The target was a bacterial metal-sulfur cluster assembly factor.

Target sequence: MSETLAPSQELLLEWLQPVQDPEMLTSLVDLGLIYNIFLDGDAATVKMTLTTPACPSAGYLMQQVKNRLLEHPAVNKADVQLVFEPKWDPATMASDEVKDKLGIW

Starting nanobody, numbered sequentially along the chain: QVQLQESGGGLVQAGGSLRLSCAASGYTSYIDRRGWYRQAPGKEREFVAAINRLGRTKYADSVKGRFTISRDNAKNTVYLQMNSLKPEDTAVYYCAAQIHVLAGEEYWGQGTQVTVSS

The two are predicted to dock like this:
């Protein structure tokens, strides 16, 4: 039951901070892979992308995002959707720390 | 949601100095690049200066050596110290912030007028 106080979109993004890409050991949030997140009642939806379209870890990452969402006390249902539009562009979508690691500025 | 508010504009004589401030409020954890742009009457908005989360700075050629961008992370505020002002610096100055979530959104302030008299 989340009827009294629902977390904001920003708080949901913070909640996902611990979920890392296993090859880069870097938060999906800092990589800019979370395109949208919202809560409708107690059902969370995440729209996310991948660093490459053929990422072999896609199922693992989506499951880790889903598991993390379901740990939140306001969330009883989670839907994780993989999207590829817009195409992931770290120059505009990654944190400055990640861009520095990638040699981008 | 991020809100940006500029302050510190005004009228100053050529050769003078002003310090602009841009305070960010709302959810500021995801702000990366902060910057200043300006628009003079009848001209396109042009880049002035930027600072990223790591402290790296960039300046337009027209302001190098005269303007300094800095930030105070505790106050979520960036500053533009403008020295040796010239009449051609007259413009509305806007601050901007870029975030790294939600497919890379960008936020803008309302602008502050800087007028440099000869």
């Amino acid at each position: 039951m989340s009827e009294t106080l629902a977390p904001s979109q920003e708080l949901l993004l913070e909640w996902l901070q611990p979920v890392q890409d296993p090859e880069m050991l870097t938060s999906l949030v800092d990589l800019g892979l979370i395109y949208n997140i919202f809560l409708d009642g107690d059902a969370a939806t995440v729209k996310m992308t991948l660093t490459t379209p053929a990422c072999p870890s896609a199922g693992y990452l989506m499951q880790q995002v889903k598991n993390r969402l379901l740990e939140h006390p306001a969330v009883n249902k989670a839907d994780v959707q993989l999207v590829f539009e817009p195409k992931w562009d770290p120059a505009t979508m990654a944190s400055d720390e990640v861009k520095d690691k990638l040699g981008i500025w | 949601q991020v809100q940006l508010q500029e302050s510190g504009g005004g009228l100053v004589q050529a050769g003078g100095s002003l310090r602009l401030s841009c305070a960010a409020s709302g959810y500021t954890s995801y702000i990366d690049r902060r910057g200043w742009y300006r628009q003079a009457p009848g001209k396109e908005r042009e880049f002035v200066a930027a600072i990223n989360r790591l402290g790296r700075t960039k300046y337009a050629d027209s302001v190098k050596g005269r303007f300094t961008i800095s930030r105070d992370n505790a106050k979520n505020t960036v500053y533009l110290q403008m020295n040796s002002l010239k009449p051609e610096d007259t413009a509305v100055y806007y601050c901007a912030a870029q975030i790294h979530v939600l497919a890379g959104e960008e936020y803008w302030g309302q602008g502050t007028q800087v007028t440099v008299s000869s």

All structures and binding changes here came from a model's predictions, not from measurements.

The first round checked Tyr27Phe, Arg53Asp and Lys58Asn in silico, and they looked like a large downgrade. The binder's Tyr27 had rested against target Glu10 and its Lys58 against target Trp105, while Arg53, in CDR2, had contacted target Asp96 and formed a salt bridge with Glu97. The variant could not be placed reliably. An aspartate facing two acids may have been repelled, though any of the replacements could have contributed.

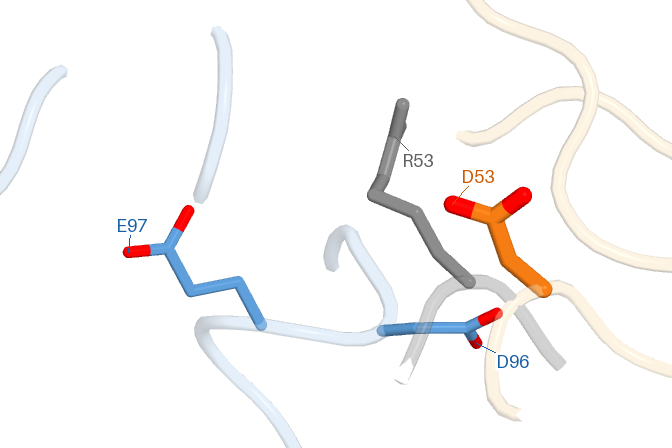
Arg53Asp beside target Asp96 and Glu97, with the old side chain gray, the new one orange and target residues blue. Only one of the repeated predictions is pictured each time, with dashes for its possible hydrogen bonds; the discussion ignores those that don't recur across predictions.

The Ser29Arg, Asp32Ser and Arg56Ser variant was predicted to bind more avidly than the starting design, and became the running best. In CDR1, Arg29 lay against target Glu14, which serine had only grazed. Binder Ser32 gave up a hydrogen bond to the target's Asp96 backbone but removed a negative charge from beside Asp96 and Glu97, plausibly a worthwhile trade. In CDR2, Ser56 hydrogen-bonded to target Trp105.

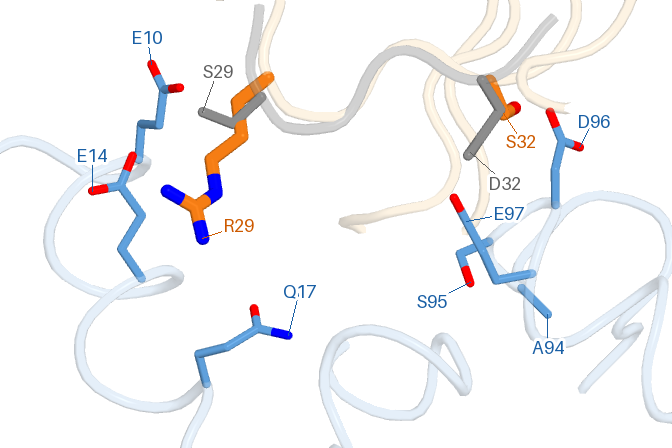
Asp32Ser and Ser29Arg, with target Glu14, Asp96 and Glu97.

Adding His100Tyr, Glu105Arg and Glu106Asp gave a binder that engaged the target more strongly in the model, and all three were carried forward. In CDR3, Tyr100 kept histidine's contacts with target Asp30, Ala94 and Ser95 and added a hydrogen bond to Asp30, a natural partner for its hydroxyl. Binder positions 105 and 106 made no lasting contact before or after, so tyrosine was the likeliest contributor, although it was not tested alone.

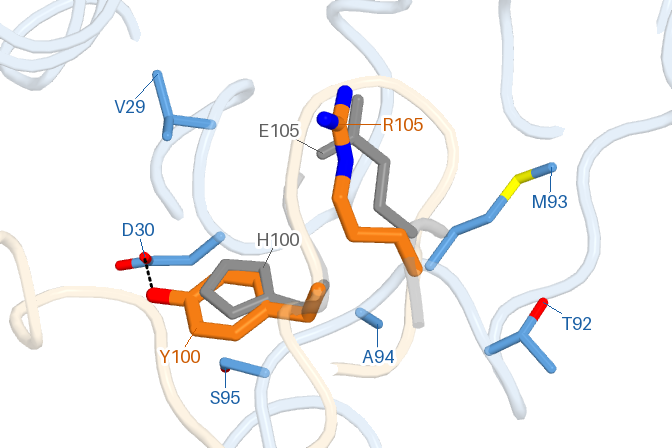
His100Tyr and Glu105Arg, with target Asp30, Ala94 and Ser95.

A quick computational pass on Tyr27Val, Arg33Gly and Thr57Ser suggested that they hurt binding badly. Binder Val27 still touched target Glu10 but lost tyrosine's hydrogen bond to Glu14. The binder's Arg33 had lain against target Trp105 and bonded to its backbone, and glycine did neither. Binder Ala50 and Ser56 also lost their hold on that tryptophan, which Thr57 had only brushed.

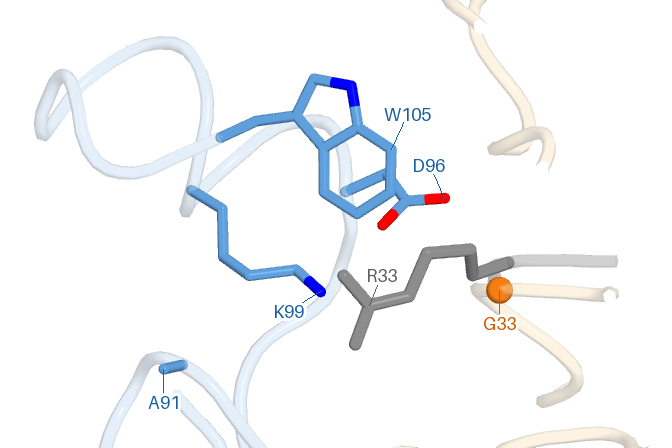
Arg33Gly, with target Asp96, Lys99 and Trp105.

With Ser32Asp, Ser56Arg and Tyr100His, all returns to starting residues, the predicted association deteriorated sharply. Binder Asp32 again sat near the target's acidic Asp96 and Glu97, His100 lacked the hydrogen bond to target Asp30, and binder Arg33 and Ala50 came away from target Trp105. The gains, including a salt bridge from binder Arg56 to target Asp100, apparently could not compensate.

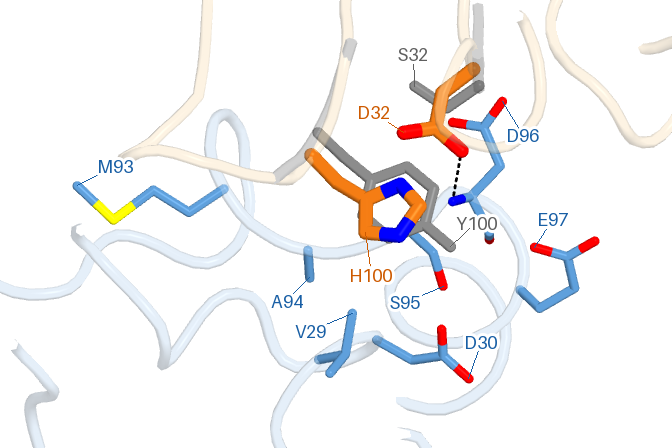
Tyr100His and Ser32Asp, with target Asp30, Asp96 and Glu97.

Checked in silico, Tyr27Lys, Arg33Asp and Leu102Arg looked like a major downgrade. In CDR3, Leu102 had nestled against target Gln9, Leu13 and Asn36, with a backbone-to-backbone hydrogen bond to Ile34. No trustworthy complex emerged for the variant. A charge may have been unwelcome in leucine's place, but the binder residues that held target Glu14 and Trp105 had changed too.

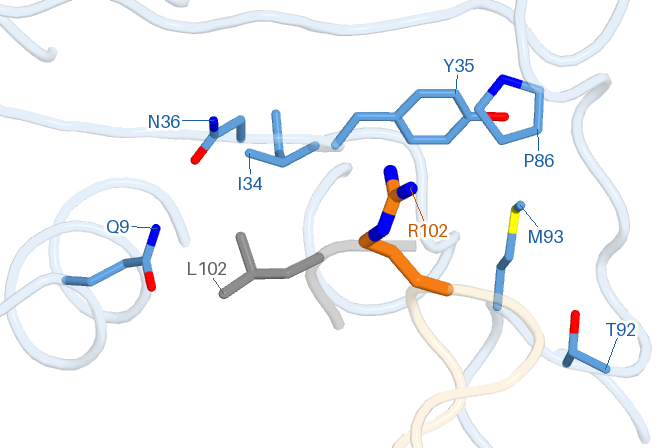
Leu102Arg laid onto the earlier design's pose, with target Gln9, Ile34 and Asn36.

The Ala103Leu variant was expected to bind about as well as the running best, and was not kept. The larger CDR3 side chain still touched target Tyr35 and also reached Pro86, but neighboring binder Leu102 lost its backbone bond to target Ile34. The gain and the loss may have canceled out.

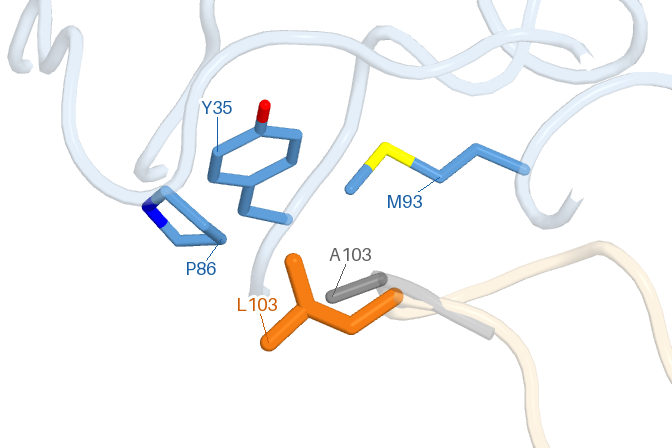
Ala103Leu, with target Tyr35, Pro86 and Met93.

The Arg53Lys variant engaged the target more strongly in the model and became the running best. Binder Lys53 kept the packing and backbone hydrogen bond with target Asp96 but dropped the salt bridge to Glu97, while binder Tyr100 picked up target Met93. These contacts did not clearly explain the gain. Lysine did preserve a positive charge near the acidic helix, which may have mattered more than one particular salt bridge.

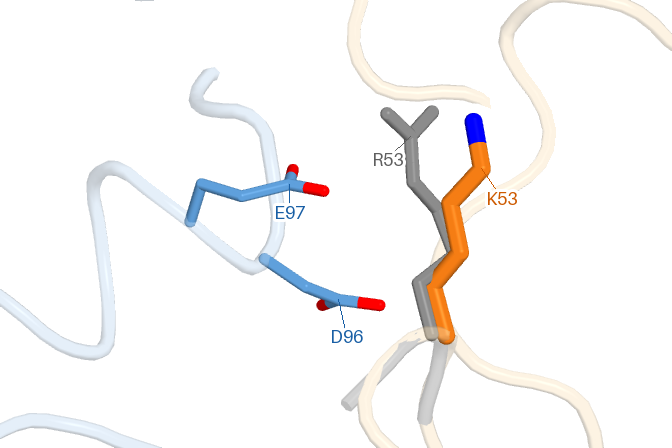
Arg53Lys, with target Asp96 and Glu97.

On a quick pass, Leu102Phe seemed neutral for predicted binding, so leucine stayed. The ring retained the contacts with target Gln9, Leu13 and Asn36, and the backbone bond to Ile34 survived. It also reached target Ile37, suggesting room for a larger hydrophobic residue but little reward for it.

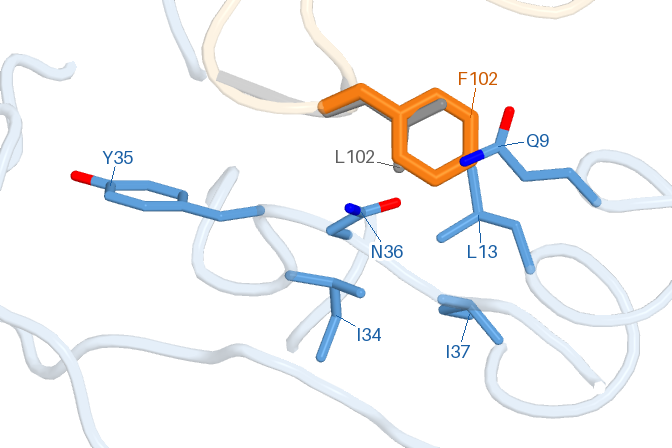
Leu102Phe, with target Gln9, Leu13, Asn36 and Ile37.

With Tyr100Leu alone, the modelled association deteriorated severely. The binder's tyrosine had hydrogen-bonded to target Asp30 and spread across Met93, Ala94 and Ser95, whereas the leucine variant had no dependable placement. Leucine offered neither a flat ring nor a hydroxyl, so hydrophobic bulk by itself appeared insufficient here.

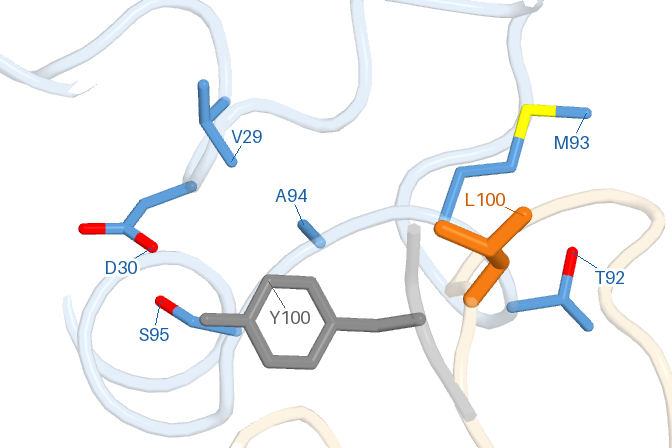
Tyr100Leu laid onto the earlier design's pose, with target Asp30, Met93, Ala94 and Ser95.

The next round checked Leu102Lys in silico, and it looked like a steep downgrade. Binder Lys102 made a hydrogen bond to target Gln9 but lost leucine's packing there and on Leu13 and Asn36, along with the backbone bond to Ile34. Since phenylalanine had been tolerated, this spot seemed to care more about nonpolar character than exact shape.

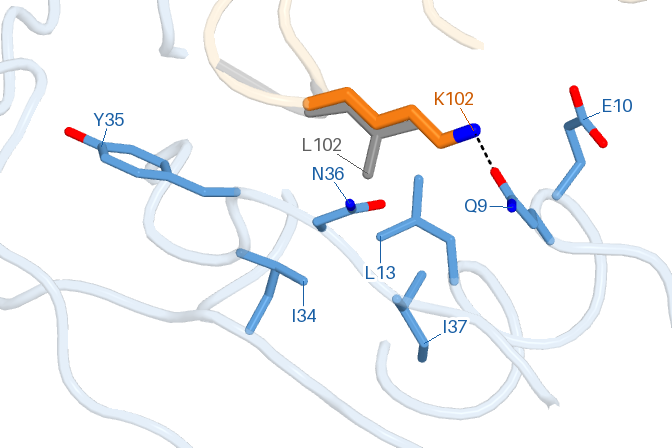
Leu102Lys, with target Gln9, Leu13, Ile34 and Asn36.

The Tyr30Glu, Ala50Val and Ile99Leu variant was predicted to bind far less avidly than the running best. In CDR1, Tyr30 had covered target Leu13 and Val29 and hydrogen-bonded to Gln17. Binder Ala50 had sat against target Trp105, and Ile99 had scarcely met target Thr92. The variant's position was uncertain, leaving a charge on a greasy patch and crowding at the tryptophan as two possible causes.

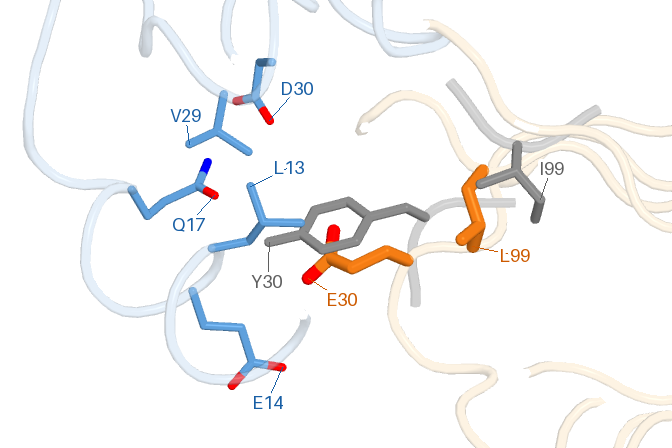
Tyr30Glu and Ile99Leu, with target Leu13, Gln17 and Val29.

A binder carrying Tyr27Asn, Arg29Lys and Arg33Met engaged the target much less strongly in the model. Its Lys29 preserved the salt bridge that arginine had been making with target Glu14, but Asn27 lost the hydrogen bond to that residue. Binder Met33 touched target Trp105 without bonding to its backbone. The binder's Ala50 and Ser56 also let go of the tryptophan, and new contacts there from its Asn52 and Lys58 apparently did not make up the difference.

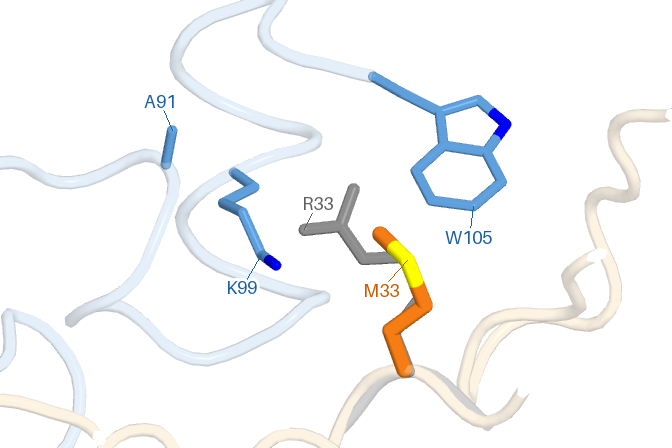
Arg33Met, with target Ala91, Lys99 and Trp105.

A quick pass on Tyr27Arg, Tyr30Asn and Gly104His predicted serious harm to binding. The two CDR1 tyrosines had lined the target helix bearing Glu10, Leu13, Glu14 and Gln17, while binder Gly104 had skimmed target Thr92 and Met93. The model found no convincing arrangement for the variant. Losing both rings was a plausible cause, as was adding bulk in place of glycine.

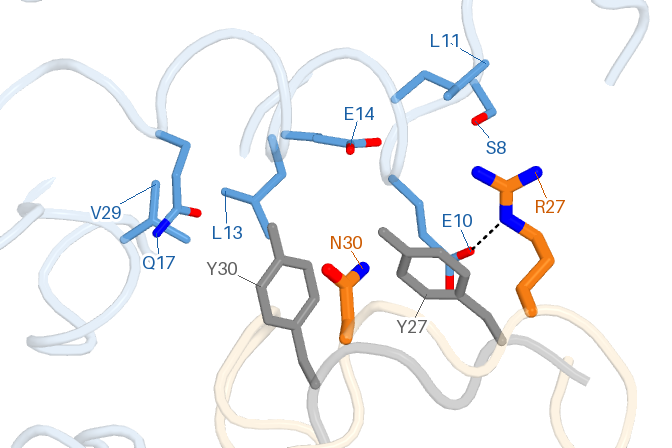
Tyr30Asn and Tyr27Arg, with target Glu10, Leu13, Glu14 and Gln17.

With Ser56Gly, Tyr100His and Leu102His, the computed association weakened greatly. Each replacement cost the binder a hydrogen bond: Gly56 to target Trp105, His100 to target Asp30 and His102 to the backbone of target Ile34. His102 also kept only glancing contacts where leucine had fitted closely. The blame could not be divided, but the result agreed with the single replacements at binder positions 100 and 102.

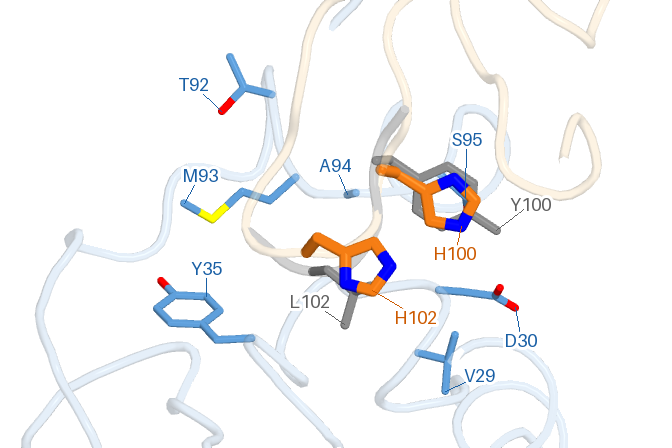
Tyr100His and Leu102His, with target Asp30, Tyr35 and Met93.

Checked in silico, Ala50Leu, Leu54Phe and Tyr100Met looked like a large step down. In CDR2, Ala50 had touched target Trp105, and Leu54 had lain across target Asp96, Glu97 and Asp100. Both side chains grew, while methionine removed the hydroxyl that had bonded to target Asp30. With no reliable model of the complex, crowding and the loss of tyrosine both remained suspects.

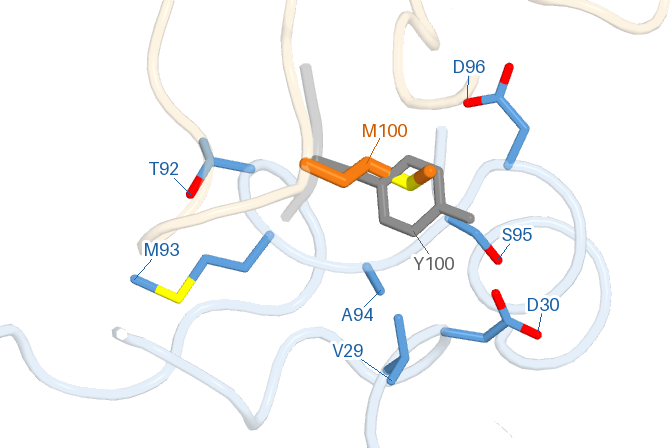
Tyr100Met, with target Asp30, Met93, Ala94 and Ser95.

The best design overall came from the Arg53Lys round and also carried Ser29Arg, Asp32Ser, Arg56Ser, His100Tyr, Glu105Arg and Glu106Asp. It was predicted to bind far better than the start, with a confidently modelled interface.

Final sequence: QVQLQESGGGLVQAGGSLRLSCAASGYTRYISRRGWYRQAPGKEREFVAAINKLGSTKYADSVKGRFTISRDNAKNTVYLQMNSLKPEDTAVYYCAAQIYVLAGRDYWGQGTQVTVSS

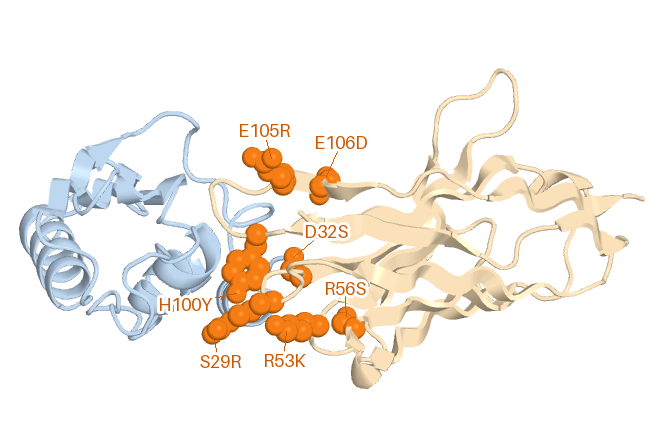
The whole final complex, with the target pale blue, the binder pale orange and side chains that differ from the start as orange spheres.

Taken together, the predictions favored a binder with two CDR3 anchors: tyrosine at 100, bonded to target Asp30, and leucine or phenylalanine at 102, against target Leu13 with its backbone paired to Ile34. Single replacements supported both, as they did lysine over arginine at binder position 53, beside target Asp96.

On the softer evidence of grouped replacements, the predictions favored binder Tyr27, Arg29 and Tyr30 along the target's Glu10 to Gln17 helix, a small neutral residue at binder position 32, and binder Arg33 with the compact Ala50 and Ser56 around target Trp105. They disfavored acids facing target Asp96 and Glu97, charged or polar side chains at binder position 102, and the loss of any of the three tyrosines, while extra hydrophobic bulk at 102 or 103 brought no predicted benefit.